# An antibody Fv against a Streptomyces RidA family protein

Target, a RidA family protein from Streptomyces: MERDAVNPVSWSVGMGFNQGEIVSGHSRTLYISGQTAMSKDGRPEHDGDMAAQLALSVDNVEAVLAEADMSLANLVRLNVYTTDVDLLFQHYGVLSGRLGAAGVAPTTTMLGVNRLAVPGQMVELEGTAVA

Starting Fv: VH: EVQLVESGGGLVQPGGSLRLSCAASGFTLSYYAMTWVRQAPGKGLEWVSVILVKGKTRYADSVKGRFTISRHNSKNTLFLQMNSLRAEDTAVYYCARLFGISSMDVWGQGTTVTVSS VL: DIQMTQSPSSLSASVGDRVTITCRASQSTKGGANWYQQKPGKAPKLLIFATFRLATGAPSRFSGSGSGTDFTLTISSLQPEDFATYYCQQGDKNFRLTFGQGTKLEIK

Modelled complex:
């Protein structure tokens, strides 16, 4: 499997994401449902705490990846949905720190939304991974 | 209010040891990669060490093997253990929080380490 | 490690002037460059990240540009509070960070 970053501009790499990515010769694709700050028992956690919700949302993405025998390094695409873009951006280092530690810069979209499906949740991560 | 406050600086003789602390408030330190940066008197900024979110560490060549970065999550505190200190380690030591892949958006005010006979 | 070389090492300018400071990396940086302002006796403050992006709370008269190995910090209309030392900085994918040697800006 080969992954080739496509960056006609470089500013997004400093933020921890590629503008595009070509994936060649992979055998498996994992589509990851939106992950929020839910406990293993399905309870919403960390009401009012964007940093903690973001950290747990990444943990939950990792859990899905691990079940498929993958890691954060296998992410090629990440969508970030939030009820408060400015607040999420203040805590962006939580996300970029986790992806950076895994050595991955997935193509990324971040959007503000009116609300998420689970009350009290402020961030949701949707991903695609390849192996 | 997001803040970092360093402490533990002082005067120490060559070959001695010192432990610096960096207390974080207004954010959970363990969610972020954290750094130490130093500045010798009248000189520029020099990166010293980083600890990544999952605990992996990196060191500048000038301090590798002598300095150890660590954190205590329940105290929300970052540490720098400095051993085998040399005169060239004399500096103001700052802790800082990473933002993006390499930028540092929150800095402490620094603590002064003087290594002198 | 990637070395960052700033020029000039110091300059003097008047209030209202357009000022540029340059930074050259020893090899291409993938994450671009960051810029910090440091006033005497104070901690550095992030001004520009990812080459172009203005940090939260930084004045809009500051801007960044560049690509590859060459980066520029520009102050469009110098103000009295801009008297400081400016540092460029990069980090690579191995989290090894390097700073330029600094540029001292003096206001006439």
């Amino acid at each position: 499997m080969e992954r080739d970053a496509v960056n006609p501009v470089s500013w997004s790499v400093g933020m921890g994401f590629n503008q595009g990515e070509i994936v060649s010769g992979h055998s498996r694709t994992l589509y990851i449902s939106g992950q929020t700050a839910m406990s293993k028992d399905g309870r919403p956690e960390h009401d009012g705490d964007m940093a903690a919700q973001l950290a747990l949302s990444v943990d939950n993405v990792e859990a899905v990846l691990a079940e498929a025998d993958m890691s954060l390094a296998n992410l090629v695409r990440l969508n970030v949905y939030t009820t408060d873009v400015d607040l999420l951006f203040q805590h962006y280092g939580v996300l970029s720190g986790r992806l950076g530690a895994a050595g991955v810069a997935p193509t990324t979209t971040m959007l503000g939304v009116n609300r998420l499906a689970v009350p009290g949740q402020m961030v949701e991560l949707e991903g695609t991974a390849v192996a | 209010e997001v803040q970092l406050v360093e402490s533990g600086g002082g005067l120490v003789q060559p070959g001695g040891s010192l432990r610096l602390s960096c207390a974080a408030s207004g954010f959970t330190l363990s969610y972020y990669a954290m750094t130490w940066v130093r500045q010798a008197p009248g000189k520029g900024l020099e990166w010293v060490s980083v600890i990544l979110v999952k605990g992996k560490t990196r060191y500048a060549d000038s301090v590798k093997g002598r300095f150890t970065i660590s954190r205590h999550n329940s105290k929300n505190t970052l540490f720098l253990q400095m051993n085998s200190l040399r005169a060239e380690d004399t500096a103001v030591y700052y802790c800082a929080r990473l933002f993006g892949i390499s930028s540092m958006d929150v800095w402490g005010q620094g603590t002064t380490v003087t290594v002198s006979s | 490690d990637i070395q960052m070389t700033q020029s000039p090492s110091s300059l003097s300018a008047s209030v209202g002037d357009r000022v540029t400071i340059t930074c050259r990396a020893s090899q291409s940086t993938k994450g671009g460059a960051n810029w910090y302002q440091q006033k005497p006796g104070k901690a550095p403050k992030l001004l520009i990240f990812a080459t172009f992006r203005l940090a939260t709370g930084a004045p809009s008269r500051f801007s960044g540009s560049g690509s590859g190995t060459d980066f520029t910090l520009t102050i469009s209309s110098l103000q009295p509070e801009d008297f400081a030392t400016y540092y460029c900085q990069q980090g690579d994918k191995n989290f090894r960070l390097t700073f330029g040697q600094g540029t001292k800006l003096e206001i006439k």

Numbering is sequential along each chain. Binder residues are marked VH or VL, and all others belong to the target. The structures and effects described here are a structural model's predictions, plausible but never checked by experiment.

The site is mostly helical and takes in the target's S10 to G16, a patch of A51, A52 and A55, and the stretch from F89 to A101. At the start, VH Y31 covers the alanine patch and V94, while VH Y32 hydrogen-bonds to H91. CDR-H2 lies over G97, R98 and A101, and CDR-H3 reaches F89, Y92, S96 and G14. VL F49, A50 and F52 cover W11, G14, M15 and F89 between them.

## The CDR1 loops and their neighbours

The first mutant combines A to N at VH position 33 with G to M at VL position 31, and is predicted to improve binding. VH A33 has no stable contact, whereas the asparagine hydrogen-bonds to the backbone of G97. VL M31 only grazes V13 and G14, as the glycine does, and VH Y32 loses its bond to H91. The new hydrogen bond may help, but neither mutation is tested alone. This mutant becomes the running best.

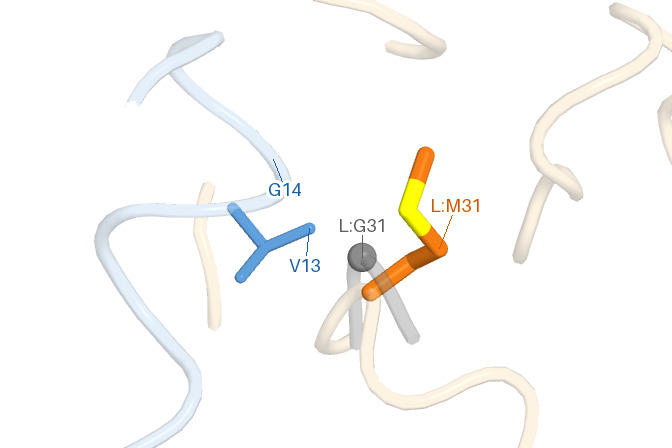
G to M at VL position 31 beside target V13 and G14, with the old side chain gray, the new one orange and target residues blue. Throughout, dashed lines are the polar contacts of just the one model drawn; the description keeps to bonds found in a majority of the models.

With L to F at VH position 98, computed binding goes up. The leucine makes no lasting contact and the phenylalanine only brushes G93, so the benefit is probably indirect, perhaps from the ring supporting nearby loops. VH Y32 regains its bond to H91 and VL M31 settles against G14, although VH N33 loses its bond to G97. The mutation is kept.

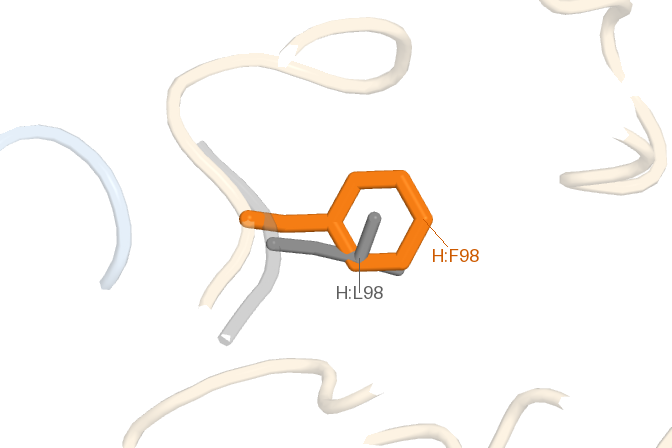
L to F at VH position 98, with no target residue close enough to be drawn.

Y to G at VH position 31, together with A to L at VL position 50, makes the modelled interaction much weaker. The mutant cannot be placed on the target with confidence, so its contacts are unknown. Glycine removes the ring that covers A51, A52, A55 and V94, and leucine may be too bulky where VL A50 fits against W11 and M15. Either could be responsible, and neither is kept.

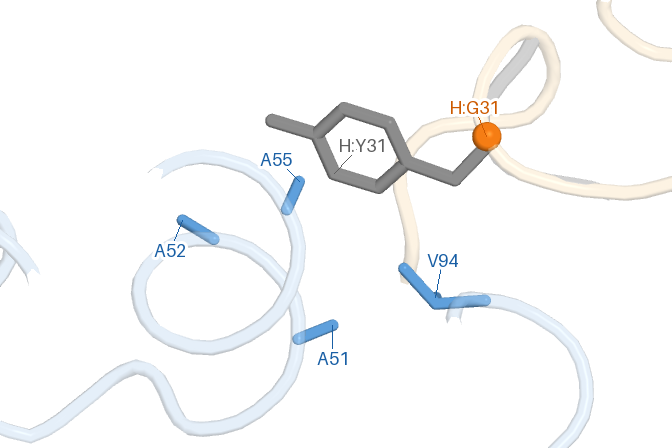
Y to G at VH position 31, with target A51, A52, A55 and V94.

## CDR-H3 and the surrounding contacts

I to D at VH position 101 and F to V at VL position 49 are together predicted to impair binding severely. VH I101 rests on G14 and forms a main-chain hydrogen bond with it, while the aspartate only skims that area. The shorter VL V49 hardly reaches M15. VL R53 picks up M15 and F89, but VL M31 leaves V13 and G14. A charge on a largely nonpolar surface and the loss of a ring are both plausible costs. The running best stands.

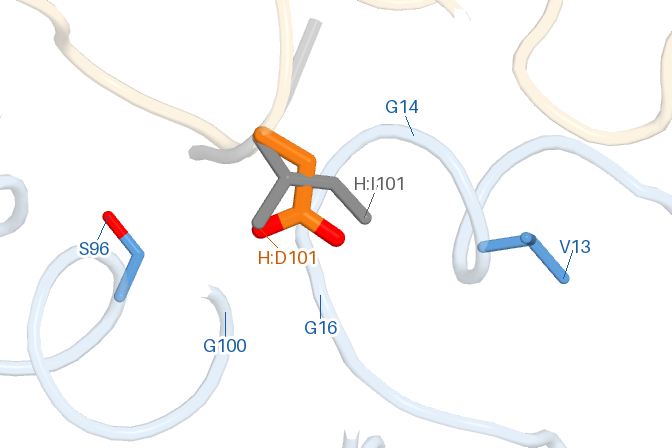
I to D at VH position 101, with target V13, G14, G16, S96 and G100.

Computed binding goes down with Y to F at VH position 31 plus D to Q at VH position 105. The phenylalanine covers the same alanine patch and V94 as the tyrosine, and the glutamine gives up the aspartate's faint contact with Q90. Such small differences do little to explain the result. Both mutations are dropped.

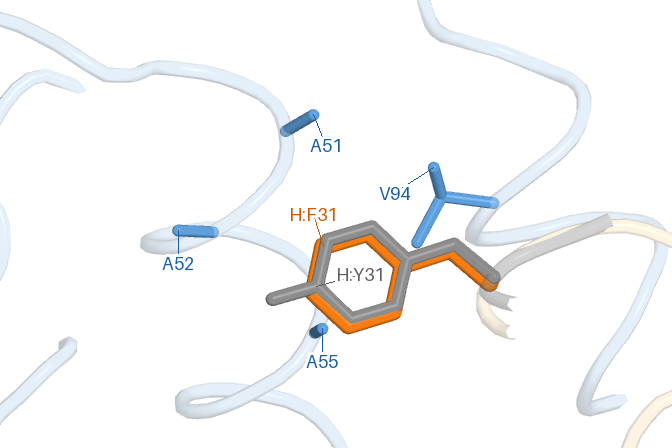
Y to F at VH position 31, with target A51, A52, A55 and V94.

On its own, D to G at VH position 105 also weakens the modelled interaction and is set aside. The faint Q90 contact disappears, and VL M31 comes off G14. Since both replacements appear in poorer mutants, the aspartate may help hold the shape of CDR-H3 from its base.

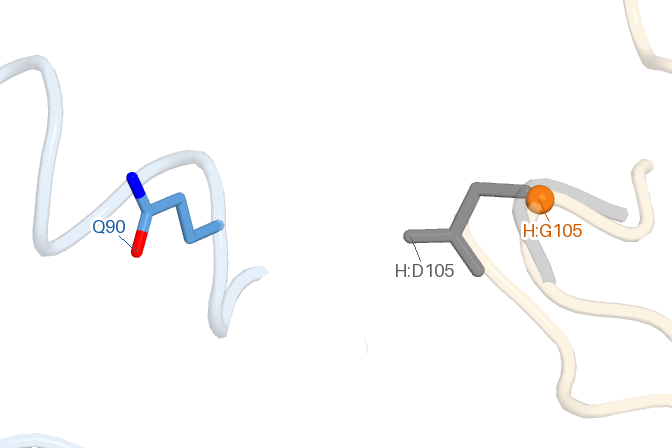
D to G at VH position 105, with target Q90.

For I to F at VH position 101 with F to S at VL position 52, computed binding falls sharply. VH F101 lies against M15 and Y92, giving up the isoleucine's packing and main-chain bond at G14. VL S52 loses the phenylalanine's contact with W11. Other contacts shift too: VH F98 gains G97, while VH L52 leaves A101 and VL M31 leaves V13 and G14. The larger ring may displace CDR-H3, but uncovering W11 could matter as much. Neither mutation is retained.

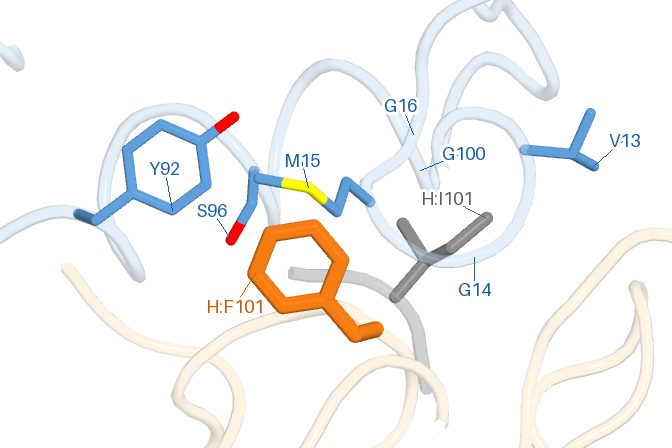
I to F at VH position 101, with target residues including G14, M15 and Y92.

K to A at VH position 54 with F to W at VH position 99 leaves predicted binding about the same. The alanine loses the lysine's salt bridge with E62, but also removes a positive charge close to R98. The tryptophan keeps the phenylalanine's contacts with M15, F89 and Y92 and adds a hydrogen bond to the F89 backbone, while VH Y32 loses its bond to H91. Gains and losses may cancel, and the running best is unchanged.

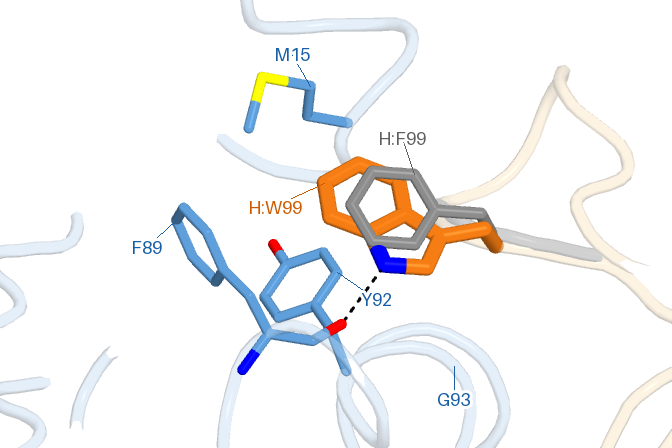
F to W at VH position 99, with target M15, F89, Y92 and G93.

Pairing F to V at VH position 99 with K to R at VL position 30 is predicted to impair binding. VH V99 bonds to S96 through its backbone but no longer packs against M15, F89 or Y92. VL R30 stays at the fringe of S10 and V13, like the lysine. VL M31 slips off V13 and G14, and VL A50 trades W11 for G14. The missing ring is the likelier cause, given that tryptophan appears tolerated there. The pair is discarded.

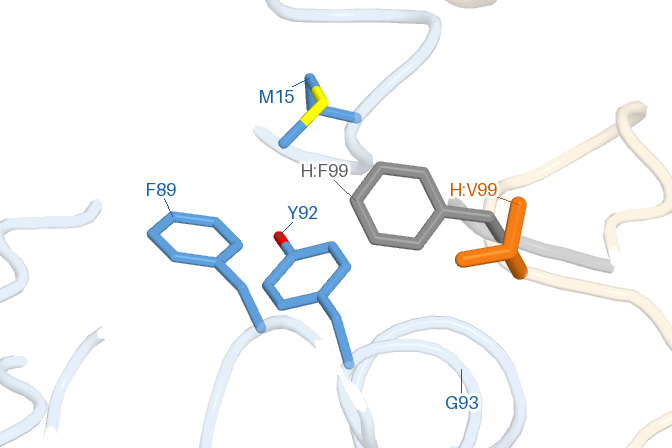
F to V at VH position 99, with target M15, F89, Y92 and G93.

## The contacts around G97, G14 and W11

The modelled interaction gets weaker with N to L at VH position 33 and T to M at VL position 51. The leucine sits on G97 as the asparagine now does, though it has no amide for hydrogen bonding. VL position 51 exchanges a light touch on W11 for one on S10, and VH I101 gains contact with S96. These contacts offer no clear explanation. The running best stays.

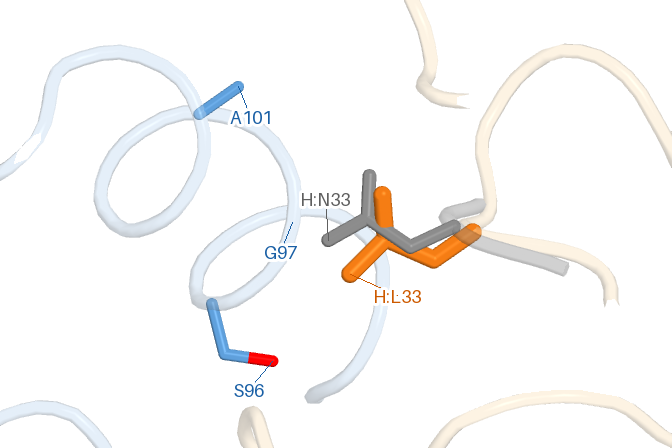
N to L at VH position 33, with target S96, G97 and A101.

R to Q at VH position 97 with M to V at VL position 31 brings a large drop in computed binding. VH R97 hydrogen-bonds to the backbone of Q90, and the shorter, neutral glutamine makes no stable contact. VL V31 forms a main-chain bond with G14 but loses the methionine's packing on V13 and G14. Both long side chains may supply reach that their replacements lack. Neither mutation goes forward.

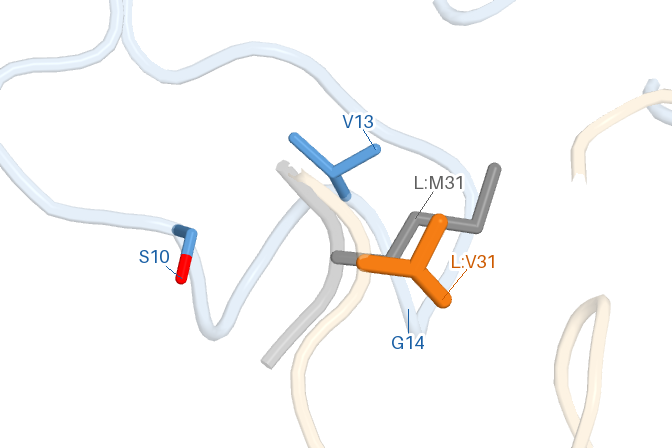
M to V at VL position 31, with target S10, V13 and G14.

With G to T at VH position 100 and I to V at VH position 101, the modelled interaction gets stronger. The threonine packs against Y92, in place of the glycine's backbone bond to S96. The valine sits more loosely than the isoleucine and lacks its bond to G14. VL M31 loses its packing on V13 and G14, and VL A50 moves from W11 to G14. Added bulk at one position and less at the next may fit the surface better, though the effects cannot be separated. This is the new running best.

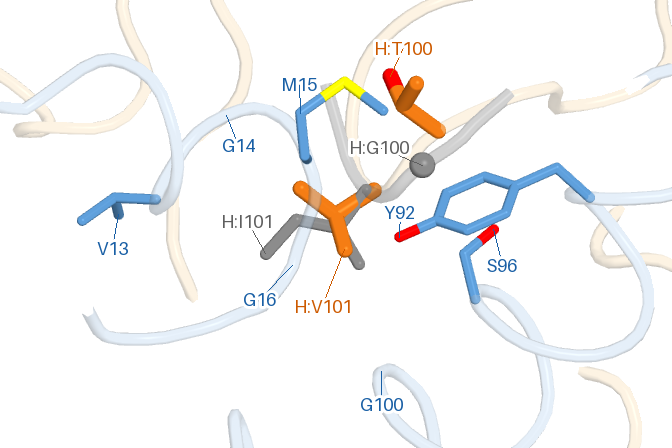
G to T at VH position 100 and I to V at VH position 101, with target residues including G14, M15, Y92 and S96.

## The CDR2 loops and nearby positions

F to S at VH position 98 plus R to F at VL position 53 lowers computed binding. VL F53 packs on W11 and M15, where the arginine only grazes M15 and F89. VH S98 brushes G93 just as the phenylalanine does. The contacts alone do not explain the decline, but it fits the idea that the VH F98 ring has a supporting role. Both mutations are left behind.

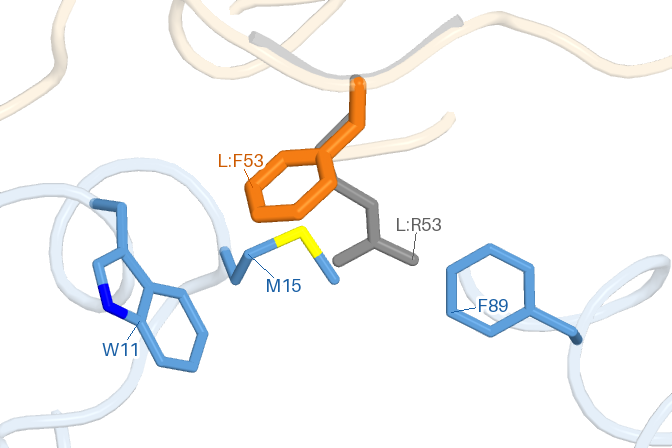
R to F at VL position 53, with target W11, M15 and F89.

K to D at VH position 54 and T to D at VL position 51 are together predicted to improve binding. VH D54 gives up the E62 salt bridge and rests against A101. Its negative charge may suit nearby R98 better, although no salt bridge appears there. VL D51 packs on W11, where the threonine by now has no stable contact. VH T100 gains M15, VH V101 forms the main-chain bond with G14 and VL M31 returns to V13, while VL A50 leaves G14. Both mutations are kept, with neither isolated as the cause.

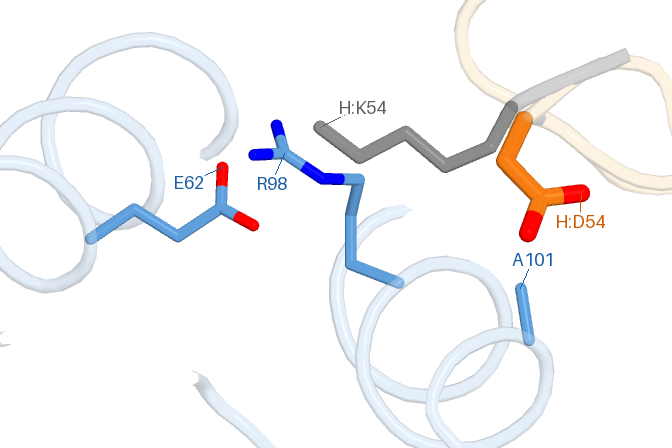
K to D at VH position 54, with target E62, R98 and A101.

## The whole interface

That mutant is the best overall, with a confidently modelled interface and predicted binding far stronger than at the start. It carries VH N33, D54, F98, T100 and V101, along with VL M31 and D51.

Final Fv: VH: EVQLVESGGGLVQPGGSLRLSCAASGFTLSYYNMTWVRQAPGKGLEWVSVILVDGKTRYADSVKGRFTISRHNSKNTLFLQMNSLRAEDTAVYYCARFFTVSSMDVWGQGTTVTVSS VL: DIQMTQSPSSLSASVGDRVTITCRASQSTKMGANWYQQKPGKAPKLLIFADFRLATGAPSRFSGSGSGTDFTLTISSLQPEDFATYYCQQGDKNFRLTFGQGTKLEIK

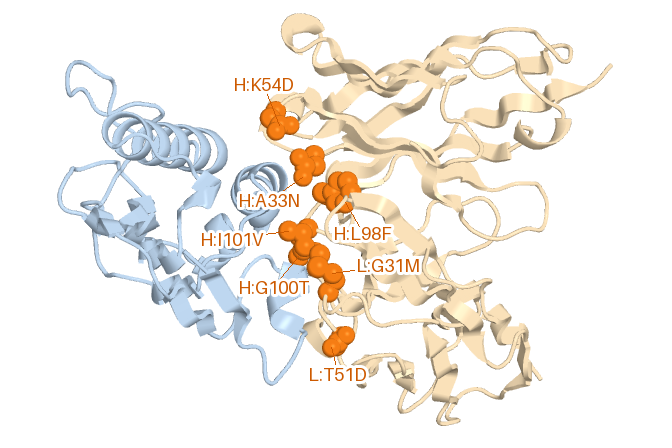
The final complex, with the target pale blue, the binder pale orange and side chains that differ from the start as orange spheres.

The predictions favor aromatic cover for the target's nonpolar patches: VH Y31 on the alanines and V94, VH Y32 on G93 and V94 with a bond to H91, F or W at VH position 99 on F89 and Y92, and VL F49 and F52 on M15, F89 and W11. Compact side chains suit the close approaches, with VH T100 on M15 and Y92, VH V101 bonding to the G14 backbone and VL A50 against W11 and M15. VL M31 adds reach to V13 and G14. At the rim, the aspartates at VH position 54 and VL position 51 are favored as a pair, and the E62 salt bridge appears dispensable.

Single mutations support VH F98 and D105 despite their scant contact with the target. The other cautions come from paired mutations and are less certain: avoid replacing the interface rings with small residues, putting a charge or a large ring at VH position 101, enlarging VL A50, or removing VH R97.